# Binder edits at a strand of a Dokdonia biotin/lipoyl-containing protein

The target is a biotin/lipoyl-containing protein from Dokdonia, possibly a single domain of it. The binder is a 94-residue minibinder.

Target sequence: MSSPNIITFKCPPGMNADDSVTVDKLTITLNQKVKKGQLLAILSSGNYEVEITAESDGIITELLIEEDQILHRNDIMWKIKTINIAN

Starting binder: NPPYKKFTDEEMDELMRFVRELVEEYQRNPEKGVGSWHLRIVNGRPDEPPEVELSVEVKREEVLEELLERIRKKAEELLEGGEVILKGKAKPLN

Folding the sequences together gives this model.
Amino acid sequence: MSSPNIITFKCPPGMNADDSVTVDKLTITLNQKVKKGQLLAILSSGNYEVEITAESDGIITELLIEEDQILHRNDIMWKIKTINIAN
Amino acid sequence: NPPYKKFTDEEMDELMRFVRELVEEYQRNPEKGVGSWHLRIVNGRPDEPPEVELSVEVKREEVLEELLERIRKKAEELLEGGEVILKGKAKPLN
């Protein structure tokens, strides 16, 4: 909260016993503007799939993953600088 | 429109665990006729409730409806009475 508008998104914990996930789809690129609710990634592990959407408007300032990459919990995936993009 | 309540990380983990245990219970019961399954969750769309979709191989579609009803109850409990979009896909089980 005190950090001025930069949010780090980390790989979620506990999707299965292995604690690993695969990046099935990555829809964003570095420096891309995103809108609140926009699909950012699809992660899968075993029988589960989670769609990750943007919580706010912003710009992808760091992108540390790629499609098909295997992630573990707390791996940093991206950073978003939050902004008001429209109205 | 007021914002929809979303699953926290802990609530999402609890829902995922509930669904796995529920479906595995059905898989162990030959009379239920349940095969492989997949759960898709969408939690972050700002103007919609969370969405939960269960895809499952079943011999009888009414078994999917049973599963969906139990999942709906759990999801609504976690959301403190908030709305959830619940979807099911039935696939044939031989």

The site centres on the target strand Y48–T53, flanked by F9 and by loops that include P12–M15, K36–G37, G46–N47 and R73. The binder's first strand pairs with this strand, its first helix lies against target M15 and Y48, and the loop after its strand reaches target K36 and G37.

All structures and binding outcomes described here come from computation, not measurement. Each variant is compared with the parent sequence, the best design up to that point. Edits always refer to binder residues.

## 1. L39R/R40E

L39R/R40E ranks far worse, and the parent sequence stays. Binder strand residue L39 pairs with the backbone of target N47 and E49 and packs against Y48, while binder R40 forms a salt bridge with target E51. The variant has no reliable pose. Burial of a charge and repulsion between glutamates are both plausible causes.

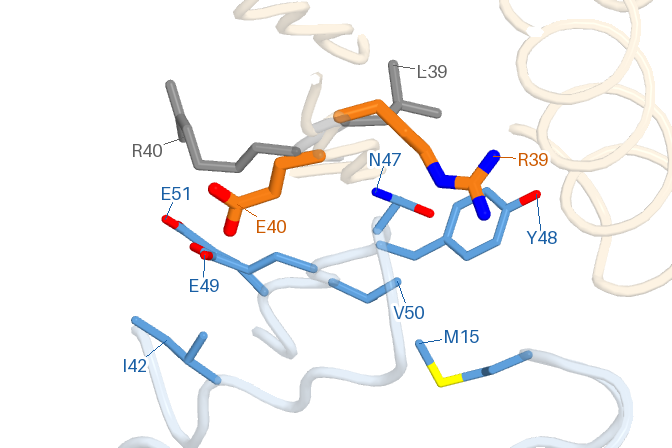
L39R/R40E is overlaid on the earlier pose near target N47–E51, with old side chains gray, new ones orange and target residues blue. Throughout, dashed lines are the polar contacts of just the one model drawn; a bond that most other predictions lack is treated as absent in the text.

## 2. D13I/W37L/G44S

This variant is a poorer predicted binder and is dropped. On the helix, I13 gains packing with target P13 and A17. However, L37 only grazes target N47, where W37 hydrogen-bonded and also packed against Y48, and S44 loses glycine's backbone hydrogen bond to target T53. The losses may outweigh the gain, but no edit is isolated.

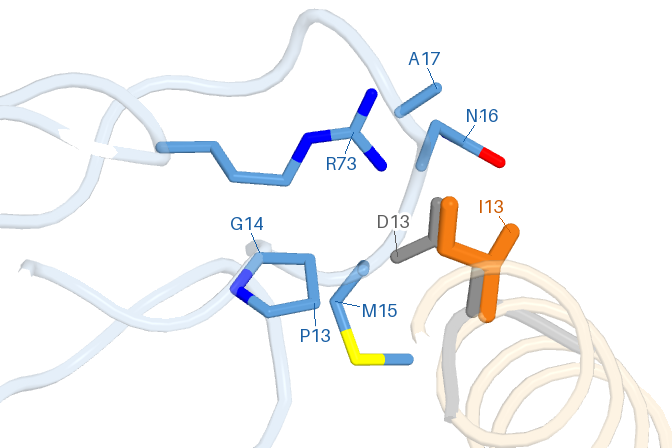
D13I is shown near target P13 and A17, with the old binder overlaid on the new pose.

## 3. N43K

N43K ranks better and enters the parent sequence. At the end of the binder strand, N43 scarcely reaches target E51. K43 packs against target V50 and pairs with the backbone of E51 and T53, and binder D47 gains a salt bridge to target K36. Lysine probably helps through its long aliphatic stem and greater strand propensity.

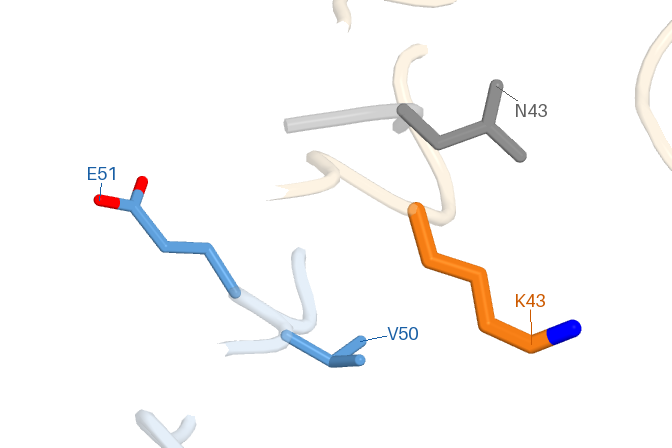
N43K is shown beside target V50 and E51.

## 4. D13E

D13E is predicted to be advantageous and is carried forward. Helix residue D13 only brushes target G14, whereas E13 packs against target P13 and M15 and forms a salt bridge with R73. The extra methylene appears to bring the charge within reach. Binder M12 also gains packing with target P12 and V50.

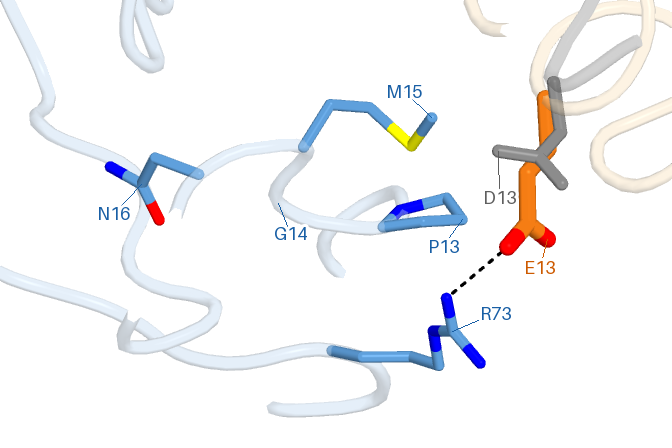
D13E is shown with target P13, M15 and R73.

## 5. L39I/K43Q

L39I/K43Q is a much poorer predicted binder and is discarded. I39 keeps leucine's contacts. Q43 retains a backbone hydrogen bond to target T53 but loses the strand pairing and the packing on V50, and binder M12 and W37 also lose packing. This points toward position 43, although isoleucine's branched shape may contribute.

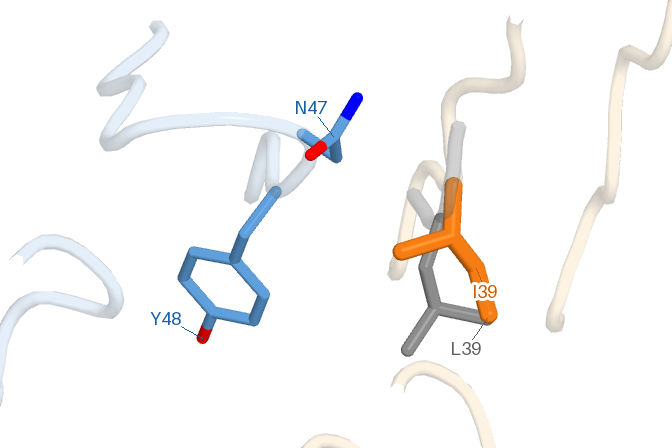
L39I is shown beside target N47 and Y48.

## 6. R40F

With R40F the design ranks far worse, so arginine stays. Phenylalanine still packs against target E49 and E51 but cannot form the salt bridge to E51. Other contacts shift, with binder E10 reaching target R73 and binder M16 losing its hydrogen bond to target Y48. These acidic target residues apparently need a complementary charge as well as packing.

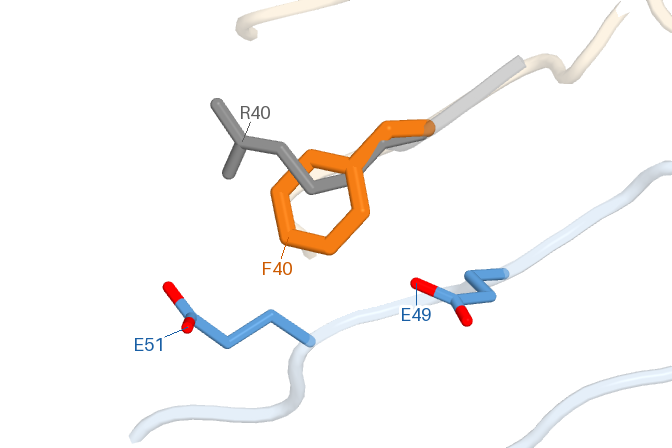
R40F is shown against target E49 and E51.

## 7. R17K

R17K is predicted to be tolerated, ranking about the same, and is not adopted. Both side chains at this helix position make only glancing contact with target M15 and Y48, so exchanging one positive residue for another probably changes little.

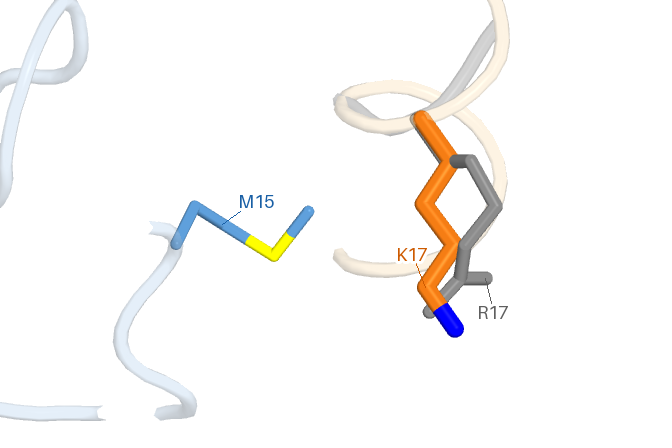
R17K is shown near target M15.

## 8. G44A/R45P

G44A/R45P is a better predicted binder and becomes the parent sequence. Both loop positions give up backbone hydrogen bonds to target T53. P45 instead packs against target K36 and G37, taking over the K36 contact from binder P46, and binder K43 gains packing with target I52. A less flexible loop may seat the strand better, but the edits' contributions cannot be separated.

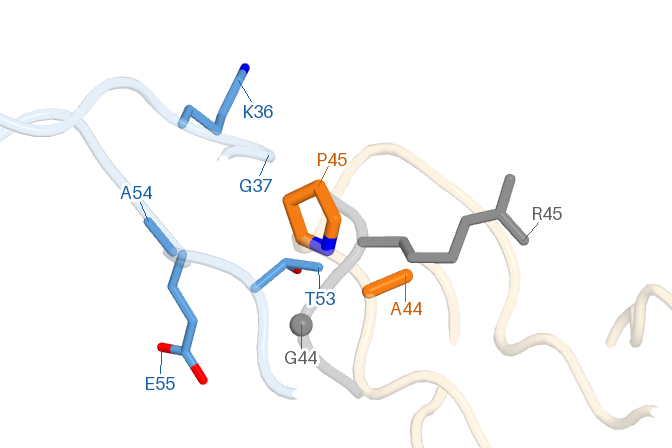
G44A/R45P is shown with target K36, G37 and T53.

## 9. L39R

L39R alone is predicted to be severely damaging and is rejected. Leucine's pairing with target N47 and E49 gives way to a complex with no dependable pose. A long, charged side chain probably fits poorly beside target M15 and Y48. This edit could suffice to explain variant 1, leaving the effect of R40E unknown.

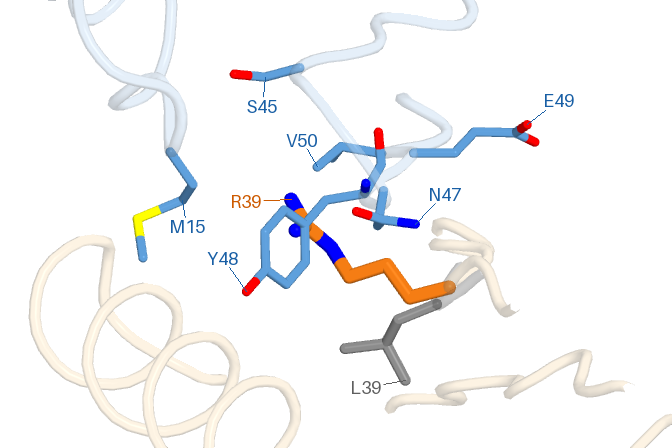
L39R is overlaid on the earlier pose near target M15, N47, Y48 and E49.

## 10. E13D/L39R

E13D/L39R ranks far worse, leaving the parent sequence unchanged. With no credible pose, neither the salt bridge from binder E13 to target R73 nor the pairing at position 39 can be followed. L39R has this effect by itself, so little is learned about E13D.

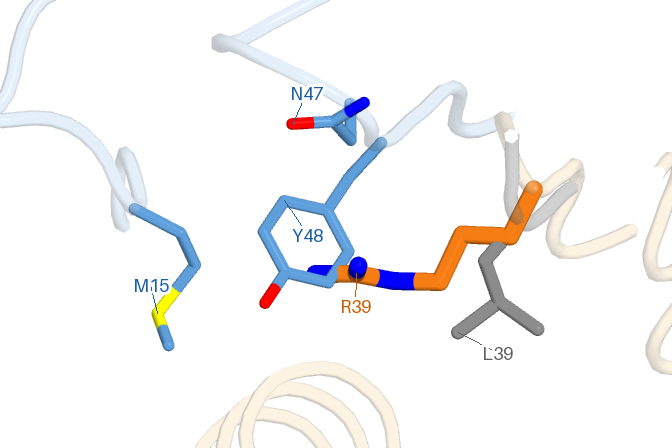
L39R is overlaid on the earlier pose beside target M15, N47 and Y48.

## 11. K43N

The reversion K43N gives a poorer predicted binder, and lysine is retained. K43 packs against target F9, V50 and I52 and pairs with E51 and T53, whereas asparagine makes only marginal contact with the latter pair. As in variant 3, a short polar side chain seems ill suited to this hydrophobic patch.

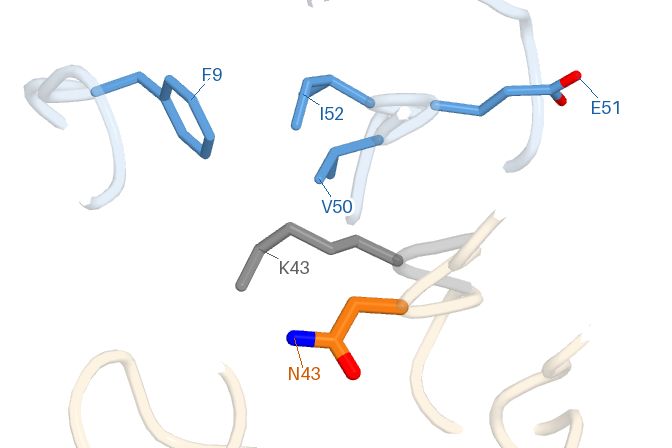
K43N is shown with target F9, V50, E51 and I52.

## 12. F7L/M16Y/I41N

F7L/M16Y/I41N ranks better, and all three edits are carried forward. Loop position 7 has no persistent target contact before or after. On the helix, Y16 keeps methionine's packing against target M15 and Y48, adds N47, and trades a hydrogen bond to Y48 for one to the N47 backbone.

On the strand, N41 preserves the pairing with target E49 and E51, adding packing against Y48 and V50 and a hydrogen bond to Y48. Binder W37 loses its packing on target Y48. Polar groups that find partners may explain the gain, though no single edit can be credited.

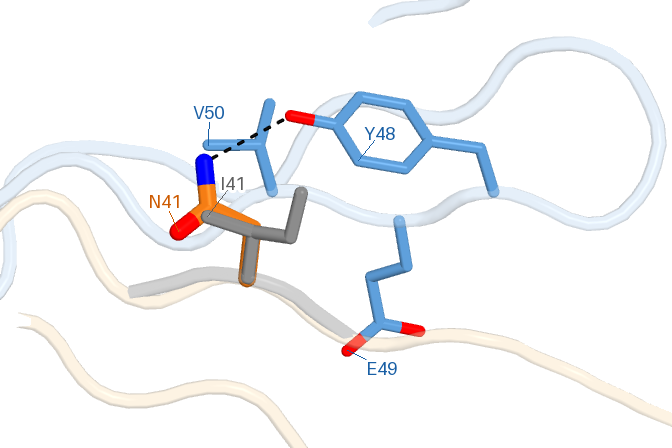
I41N is shown with target Y48, E49 and V50.

## 13. P45N

P45N ranks about level with the parent sequence, which keeps proline. Asparagine packs against target K36 and G37 just as proline does, suggesting that this loop contact does not depend on a rigid ring.

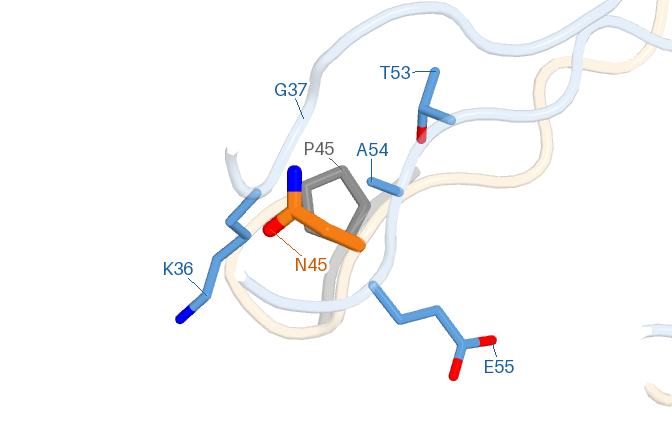
P45N is shown near target K36 and G37.

## 14. D9E/D47E

D9E/D47E is predicted to be highly damaging and is not kept. The binder adopts a different pose. Helix position 9 exchanges packing on target P13 for a hydrogen bond to the target G46 backbone, and loop position 47 loses its salt bridge to target K36. Both charges are conserved, so side-chain length may matter at one or both positions.

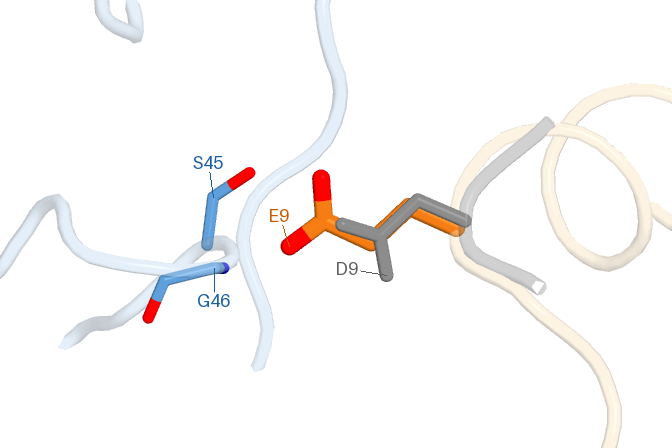
D9E is shown near target S45 and G46, with the old binder overlaid on the new pose.

## 15. V42L/K43N

V42L/K43N is a far poorer predicted binder and is set aside. The pose changes: L42 packs against target D68 instead of E51, and N43 merely grazes D68, without lysine's strand pairing or packing on V50 and I52. K43N is already unfavorable alone, and removing a strand-favoring valine may compound the loss.

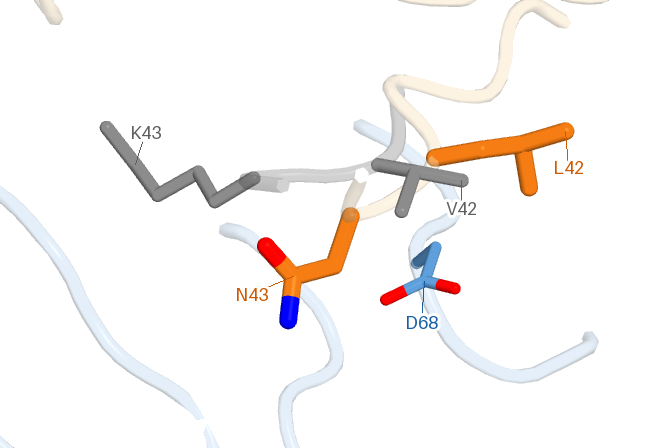
V42L/K43N is shown near target D68, with the old binder overlaid on the new pose.

## 16. E13D/Y16M

The double reversion E13D/Y16M ranks far worse, and the parent sequence stands. D13 still touches target P13 but loses M15 and the R73 salt bridge. M16 packs only against target Y48, giving up M15 and the hydrogen bond to N47. Other binder residues take up contact with target M15, while N41 and K43 lose packing. A more loosely anchored helix is a likely explanation.

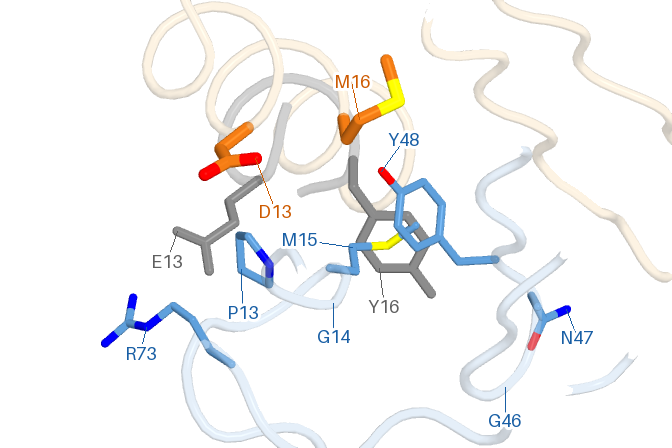
E13D/Y16M is shown with target P13, M15, N47, Y48 and R73.

## What the predictions favor

The best design is variant 12, which carries F7L/D13E/M16Y/I41N/N43K/G44A/R45P. It ranks far better than the starting binder, and its interface is predicted with confidence.

Final binder: NPPYKKLTDEEMEELYRFVRELVEEYQRNPEKGVGSWHLRNVKAPPDEPPEVELSVEVKREEVLEELLERIRKKAEELLEGGEVILKGKAKPLN

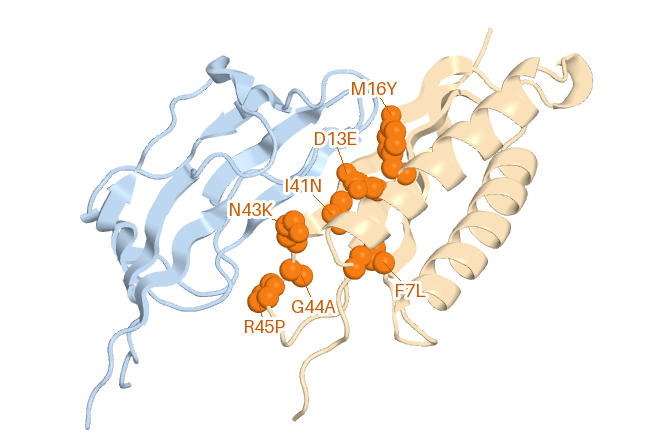
The final complex is shown with the target pale blue, the binder pale orange and side chains that differ from the start as orange spheres.

The predictions favor a binder strand paired with target N47–T53 through positions 39, 41 and 43. Leucine suits position 39, a positive arginine at 40 complements target E51, and lysine at 43 offers a long stem to target V50 and I52. On the helix, position 13 favors an acid long enough to reach target R73.

Y16 and N41, introduced together, provide packing and hydrogen bonds around target N47 and Y48. In the loop, proline or asparagine at 45 covers target K36 and G37, and D47 supplies a counter-charge to K36.

The predictions argue against arginine at 39, phenylalanine at 40 and asparagine at 43. Even conservative changes warrant caution, since lengthening both D9 and D47 displaces the modelled binder.